The target is a precorrin methylase protein from Caballeronia.

Target sequence: MAALKWGIHAMKLCEHAMRLAVGIGCRRGASADAIESAVRRALGARAFGDIACVASIDAKRDEAGLLAFCARYRLPLHFFSAEEIVKAPGGAVSHRASKQFNVDGVCEPCALLAGNADTLIVPKTIDGGVTVAIAMMHAPLKNAI

Starting minibinder: MNQYEQIALEQIKNFKKLAKEHRQKLIEEGESPEEVKGMMAFLFAQFMKLLGKKIKSEIKAKQ

Here is the predicted structure of the unmutated complex.
Amino acid sequence: MAALKWGIHAMKLCEHAMRLAVGIGCRRGASADAIESAVRRALGARAFGDIACVASIDAKRDEAGLLAFCARYRLPLHFFSAEEIVKAPGGAVSHRASKQFNVDGVCEPCALLAGNADTLIVPKTIDGGVTVAIAMMHAPLKNAI
Amino acid sequence: MNQYEQIALEQIKNFKKLAKEHRQKLIEEGESPEEVKGMMAFLFAQFMKLLGKKIKSEIKAKQ
């Protein structure tokens, strides 16, 4: 009994260790195609199928392009408050710089929060008014039985 | 080192971090430390095999 349950947990751990958390920022009105293009550019050689979830700031809850992109690929989409973003590793500095220079700087803290990570594997990339950052998934087995 | 090797190293590093936390959790839950150690060795071997297959598949898909 314990060996079977252990084997199931081990298999989930192996699969989870390869998954990615994607943080996205975008200007209002960004299209789903623009978002997909930016995400694929940030991935580089990494497989699109490794994406486990997408995250952004609460203010983006009504961005049709972001919602459509995530729906298109059935990607879980998480939103974080500005307060949560400031507490993330490096989040206070990134958030302040974004406000000062009127650029979207939420993608890095969002990727770290979504992945439960302290480092990025792809730092912020900018493509067509969309910003993308990527972290490895380090989240504990929350959805394990 | 090429892109696929760099990606593999990222995934190995992440796996080791997750495995260490999982090992500790199982020990705290009362599993035998010796049995958990043996299972982690088998888990690492399984992970390396899965990683190798995944990388080969990804290289093939991009050709």
């Amino acid at each position: 009994m314990a060996a079977l349950k252990w084997g199931i947990h081990a298999m989930k751990l192996c699969e989870h260790a390869m998954r990615l958390a994607v943080g996205i920022g975008c200007r209002r009105g960004a299209s789903a195609d623009a978002i997909e293009s930016a995400v694929r550019r940030a991935l580089g050689a990494r497989a699109f199928g490794d994406i486990a979830c997408v995250a952004s700031i609460d203010a983006k809850r009504d961005e049709a392009g972001l919602l459509a992109f995530c729906a298109r690929y059935r990607l879980p989409l998480h939103f974080f408050s500005a307060e949560e973003i400031v507490k993330a590793p490096g989040g206070a500095v990134s958030h302040r710089a974004s406000k000062q220079f009127n650029v979207d700087g939420v993608c890095e803290p969002c990727a770290l929060l979504a992945g439960n990570a302290d480092t990025l594997i792809v730092p912020k990339t900018i493509d067509g008014g969309v910003t993308v950052a990527i972290a490895m998934m380090h989240a504990p087995l929350k959805n394990a039985i | 080192m090429n892109q696929y090797e760099q990606i593999a190293l990222e995934q190995i590093k992440n796996f080791k971090k997750l495995a260490k936390e999982h090992r500790q959790k199982l020990i705290e839950e009362g599993e035998s430390p010796e049995e958990v150690k043996g299972m982690m060795a088998f888990l690492f071997a399984q992970f390396m095999k899965l990683l190798g297959k995944k990388i080969k598949s990804e290289i093939k898909a991009k050709q």

Every structure and change in binding described here is predicted by computation, not measured.

## Variant 1: His22→Asn

Does His22→Asn in the binder improve the fit with the target? No, predicted binding is about the same.

In helix 1, the binder's His22 rests against target Trp6, His9 and Leu13. Asparagine instead hydrogen-bonds to target Trp6 and touches Ile145. The binder also shifts, moving its N-terminal end away from target Ala45, so the new contacts may merely offset those lost. The starting design remains the incumbent, the best so far.

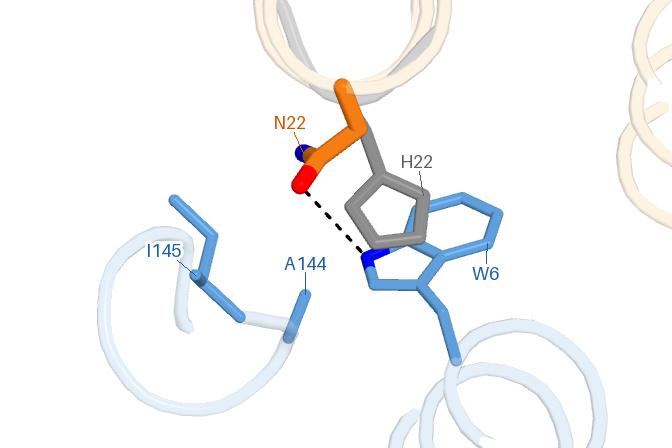
His22→Asn near target Trp6 and Ile145, with the old binder overlaid on the new pose, the old side chain gray, the new one orange and target residues blue. Dashes in these pictures mark polar contacts in a single prediction; the text goes by what most predictions agree on, which may be fewer bonds.

## Variant 2: Met40→Leu

Is Met40→Leu predicted to improve on the incumbent? No, the two are roughly equal.

Either hydrophobic side chain at this helix 2 position lies against target Trp6. The binder adopts a different pose, with no evident advantage, and methionine stays.

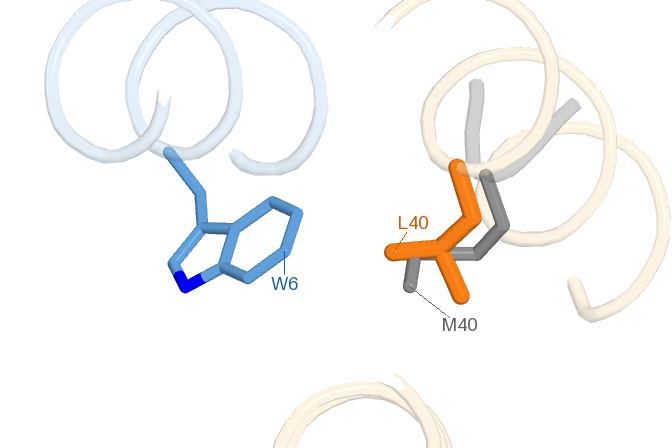
Met40→Leu beside target Trp6, with the old binder overlaid on the new pose.

## Variant 3: Leu18→Glu

Leu18→Glu makes a better binder than the incumbent: agree or disagree? Disagree; predicted binding is about equal.

Leu18 in helix 1 nestles among target Leu13, His16, Ala17 and His138. With glutamate, the binder docks differently, and the new side chain hydrogen-bonds to the backbone of target Leu141 and Lys142. The tie therefore does not show that leucine's original site accepts a charge. Leucine is kept.

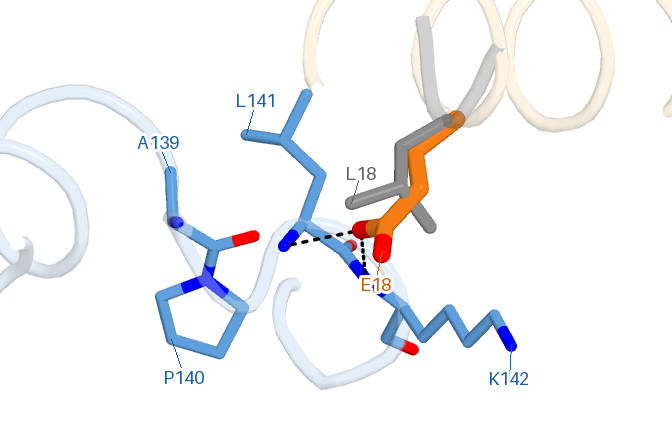
Leu18→Glu near target Leu141 and Lys142, with the old binder overlaid on the new pose.

## Variant 4: Lys54→Glu

Does Lys54→Glu improve complementarity at the interface? No, predicted binding is far worse.

Lys54 in helix 2 lies along target Met18 and forms a salt bridge with target Asp50. Glutamate would replace that attraction with repulsion, a plausible cause, although the variant cannot be placed reliably on the target.

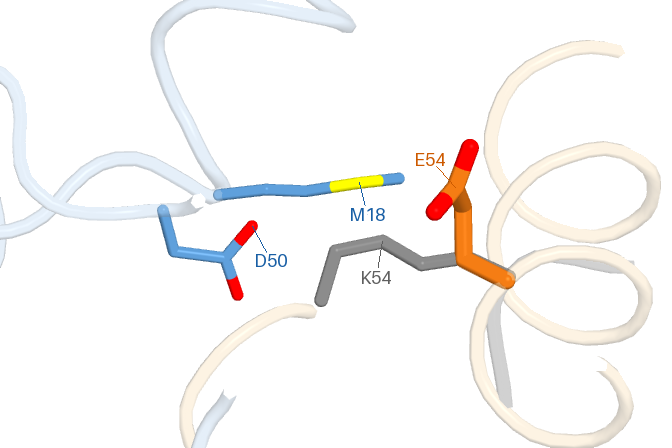
Lys54→Glu overlaid on the earlier pose, beside target Met18 and Asp50.

## Variant 5: Gln3→Lys

Would you expect Gln3→Lys to outperform the incumbent? It is predicted to be roughly equal.

At the start of helix 1, both side chains touch target Ala45, and the added charge finds no partner. The binder's Phe15 loses contact with target Leu13 at no apparent cost. The starting design stands.

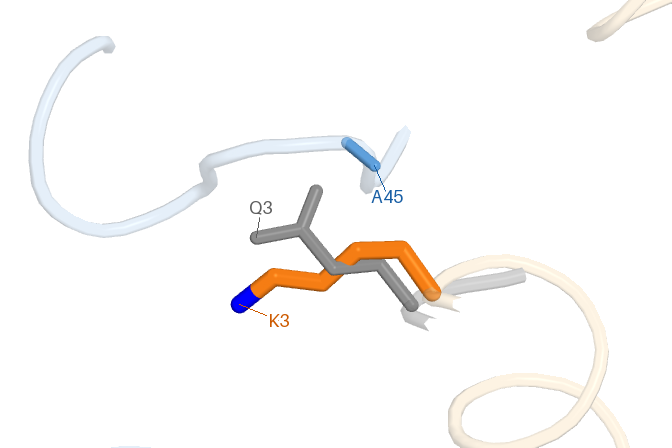
Gln3→Lys beside target Ala45.

## Variant 6: Gln11→Phe

Gln11→Phe binds better than the incumbent: agree or disagree? Agree, it is predicted to bind better.

Gln11 in helix 1 touches target Met18, while phenylalanine reaches both Met18 and Met136. Methionines pack well against aromatic rings, so this patch probably prefers the ring to a polar amide. This variant becomes the incumbent.

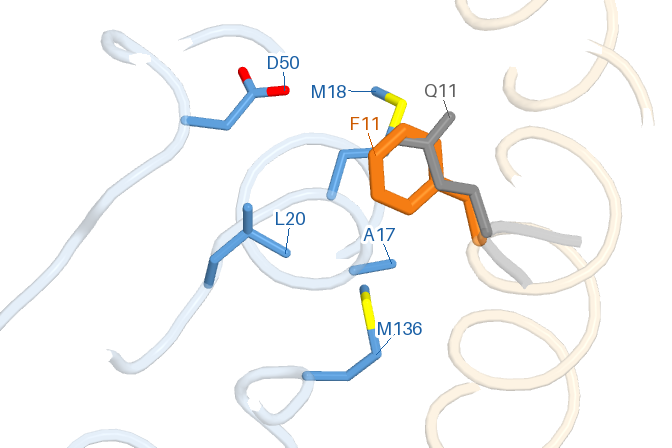
Gln11→Phe among target Met18, Leu20 and Met136.

## Variant 7: Phe11→Leu

Does Phe11→Leu improve the fit? No, modelled binding worsens.

Leucine still touches target Met18 and Met136. Elsewhere, binder Leu50 gains target Met11 and binder Phe15 loses target Leu13. Since position 11 keeps its partners, the smaller side chain may simply fill the space less well. Phenylalanine stays.

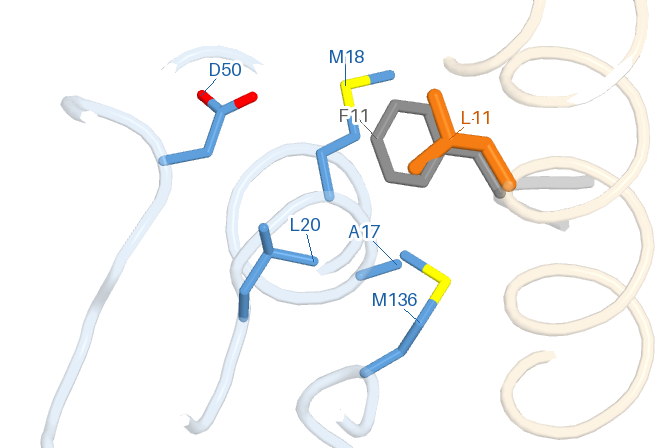
Phe11→Leu among target Met18, Leu20 and Met136.

## Variant 8: Tyr4→Ile

Is Tyr4→Ile predicted to be an improvement? No, it is a large step backward.

In the incumbent, Tyr4 sits early in helix 1 against target Ala45. With isoleucine, no dependable binding arrangement emerges. So modest a contact does not explain so large a loss.

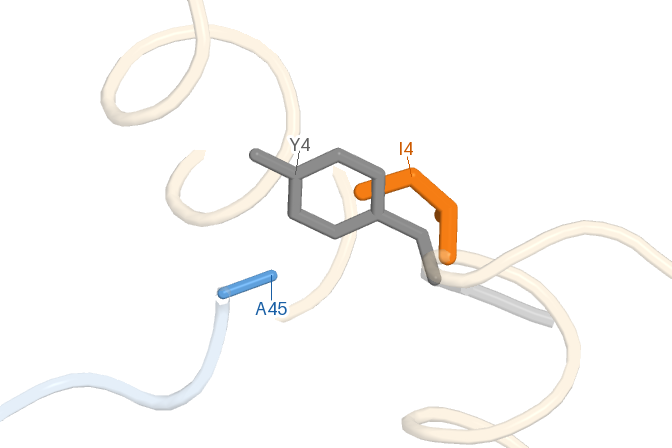
Tyr4→Ile overlaid on the earlier pose, beside target Ala45.

## Variant 9: Lys54→Trp

Lys54→Trp beats the incumbent: agree or disagree? Disagree; it is predicted to bind far worse.

Tryptophan could in principle cover target Met18 as lysine does, but it cannot form the salt bridge with target Asp50, and the variant's placement is uncertain. With both an acid and an aromatic faring badly here, the positive charge is probably what matters.

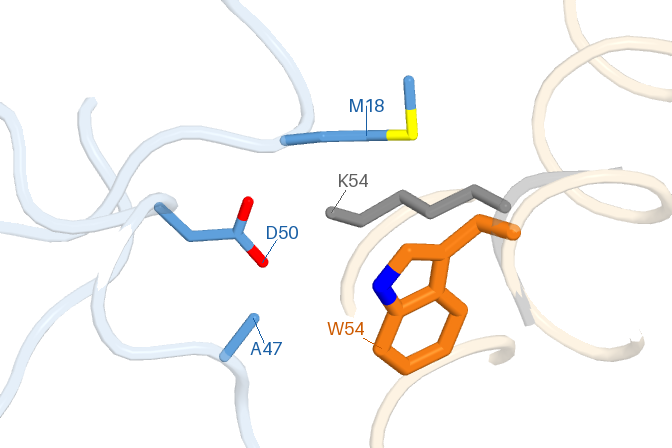
Lys54→Trp overlaid on the earlier pose, near target Met18, Ala47 and Asp50.

## Variant 10: Leu43→Ile

Does Leu43→Ile make the surfaces more complementary? No, computed binding falls sharply.

Leu43 in helix 2 meets Trp6, Ala10 and Leu13 along a target helix. The isoleucine variant yields no trustworthy pose for comparison. The two side chains are the same size, so branching next to the backbone may disturb the packing or the binder's own helix.

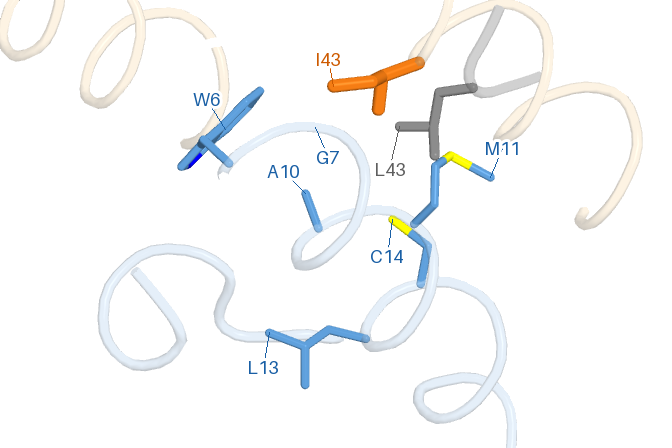
Leu43→Ile near target Trp6, Ala10 and Leu13.

## Variant 11: Glu58→Leu

Is Glu58→Leu predicted to improve on the incumbent? Yes, by a wide margin.

Glu58, late in helix 2, holds a negative charge close to target Asp50. Leucine removes that charge and settles against target Arg46 and Ala47. Binder Leu50 also gains target Met11, while binder Phe15 loses target Leu13. Relief of repulsion and added packing probably both help. The incumbent now carries Gln11→Phe + Glu58→Leu.

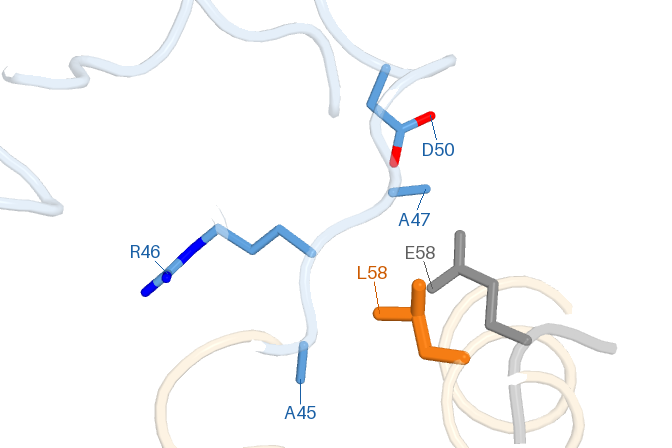
Glu58→Leu near target Arg46, Ala47 and Asp50.

## Variant 12: Lys62→Asn

Lys62→Asn makes a better binder: agree or disagree? Agree, predicted binding improves.

Near the end of helix 2, the incumbent's Lys62 has no consistent contact with the target. Asparagine rests on target Ala45 and hydrogen-bonds to its backbone, suggesting that a short amide suits this loop better than a long, flexible lysine. The mutation joins the incumbent.

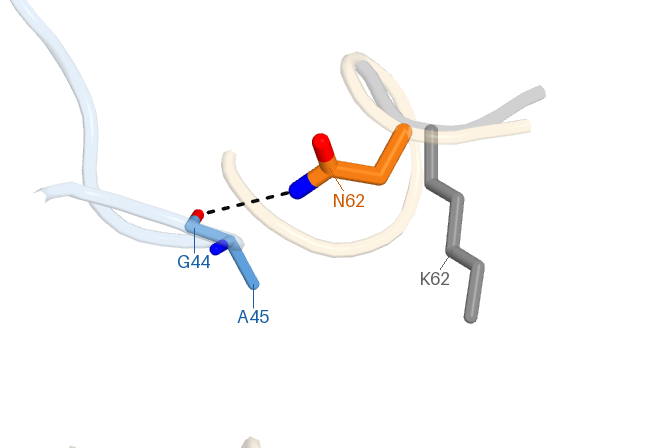
Lys62→Asn beside target Gly44 and Ala45.

## Variant 13: Gln3→Tyr

Does Gln3→Tyr improve the fit with the target? No, predicted binding worsens.

The binder's Gln3 lies against target Ala45, which tyrosine only grazes. Since lysine was tolerated here, a flexible side chain may reach this loop more easily than a rigid ring.

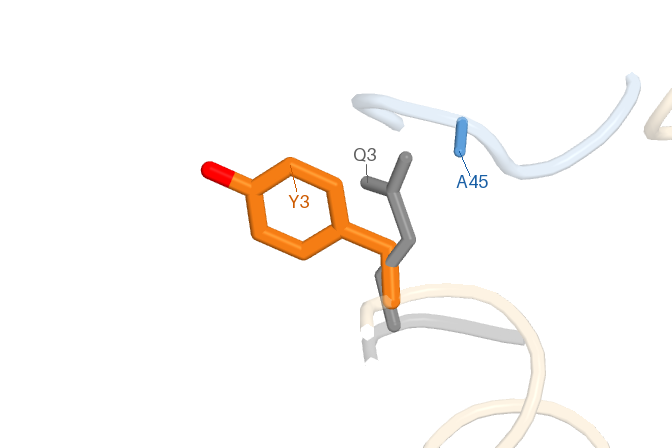
Gln3→Tyr beside target Ala45.

## Variant 14: Asn14→Ile

Should Asn14→Ile be expected to surpass the incumbent? No, the prediction is a major setback.

Asn14 in helix 1 hydrogen-bonds to the backbone of target Ala17 and Met137 and touches Met136. Isoleucine contacts target Ala17, Met136 and His138 but cannot make those bonds. Binder Glu21 also loses its hydrogen bond to target His138, although binder Phe15 regains target Leu13. Hydrophobic contact apparently cannot replace the polar anchoring.

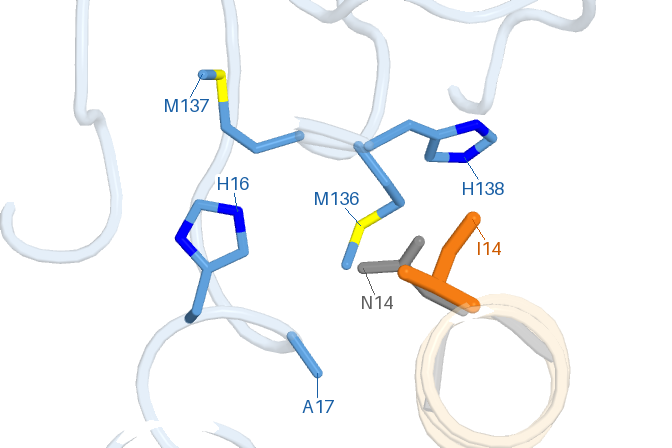
Asn14→Ile among target Ala17, Met136, Met137 and His138.

## Variant 15: Lys17→Tyr

Lys17→Tyr binds better than the incumbent: agree or disagree? Disagree; modelled binding is about equal.

Tyrosine keeps this helix 1 position against target His138 but gives up lysine's salt bridge with target Asp118. Binder Glu21 loses its bond to His138, and binder Phe15 regains target Leu13. These polar contacts seem dispensable, or else new packing compensates. Lysine stays.

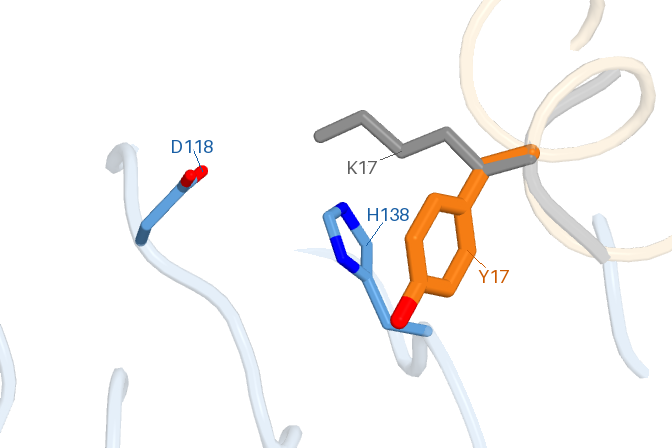
Lys17→Tyr beside target Asp118 and His138.

## Variant 16: Ile7→Glu

Does Ile7→Glu improve complementarity? No, predicted binding is much worse.

Ile7 in helix 1 leans on target Ala45 and Arg46. Glutamate forms a salt bridge with Arg46 and touches target Ile121, but the binder's Glu10 loses those very interactions, and its Gln3 leaves Ala45. Despite some new packing nearby, the variant seems to sacrifice a hydrophobic contact just to reassign an existing salt bridge.

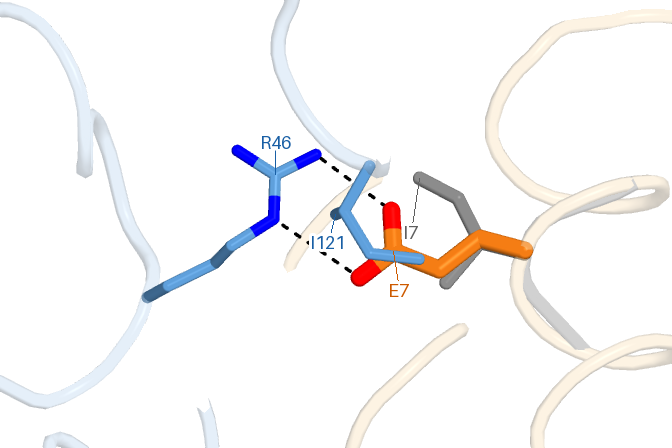
Ile7→Glu near target Arg46 and Ile121, with the old binder overlaid on the new pose.

## Variant 17: Phe47→Arg

Is Phe47→Arg predicted to be an improvement? No, it falls far behind.

Phe47 in helix 2 covers target Cys14, Ala17 and Met18. Arginine keeps Cys14 and Met18 but loses Ala17, as do the binder's Phe15 and Leu18, and binder Leu43 parts from target Leu13. A charge on this nonpolar patch probably loosens the surrounding packing.

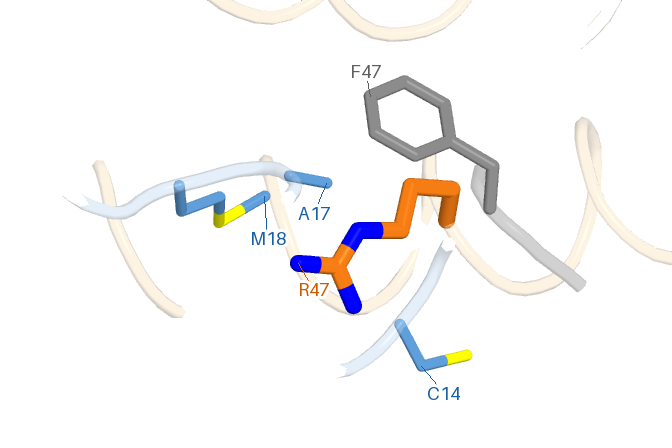
Phe47→Arg near target Cys14, Ala17 and Met18.

## Variant 18: Leu18→Phe

Leu18→Phe beats the incumbent: agree or disagree? Disagree; it is predicted to bind worse.

The ring retains leucine's contacts with target His16, Ala17 and His138 but trades Leu13 for Ala139, while binder Leu51 picks up target Met18. In this pose, the bulkier side chain may fit less snugly against the target helix. Leucine stays.

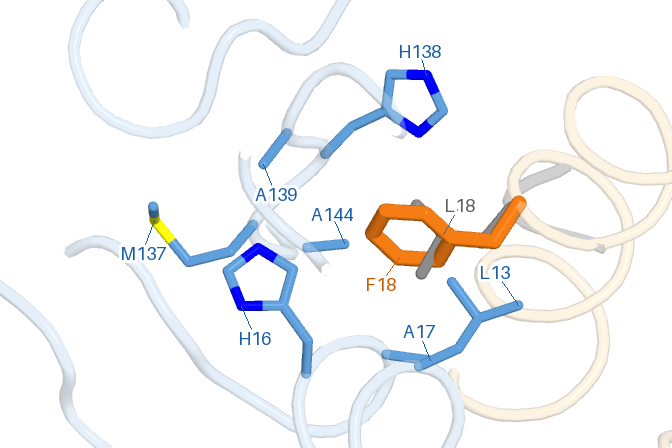
Leu18→Phe among target Leu13, His16, Ala17, His138 and Ala139.

## What the predictions favor

The best design overall is Gln11→Phe + Glu58→Leu + Lys62→Asn. It is predicted to bind far better than the start, with a confidently modelled interface.

Final sequence: MNQYEQIALEFIKNFKKLAKEHRQKLIEEGESPEEVKGMMAFLFAQFMKLLGKKIKSLIKANQ

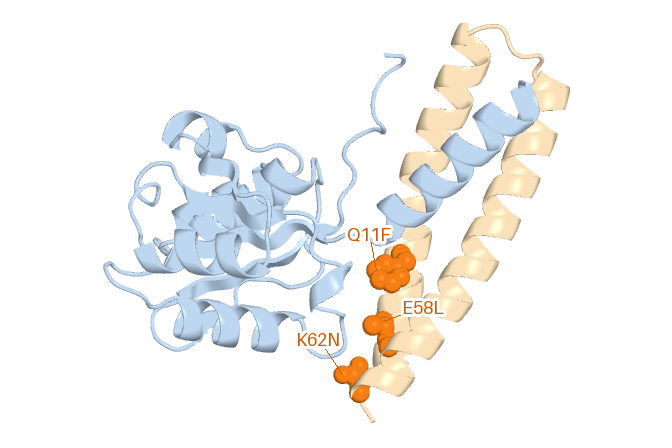
The final complex, with the target pale blue, the binder pale orange and the side chains that differ from the start as orange spheres.

The predictions favor a closely fitted hydrophobic face against the target helix running from Trp6 to Met18. On the binder, that means phenylalanine at 11 and 47 and leucine at 18 and 43. Shape appears to count, since leucine at 11, phenylalanine at 18 and isoleucine at 43 all lose ground. Along the target's Ala45 to Ala47 loop, they favor binder Tyr4, nonpolar Ile7 and Leu58, and a flexible side chain at 3.

The favored polar anchors are binder Asn14 and Asn62, which bond to the target backbone, and Lys54, which pairs with target Asp50. The substitutions tried at binder positions 17, 22 and 40 make little difference. The predictions argue against acids at 54 or 58 near target Asp50, an aromatic at 54, glutamate at 7, arginine at 47, and a hydrophobic replacement for Asn14.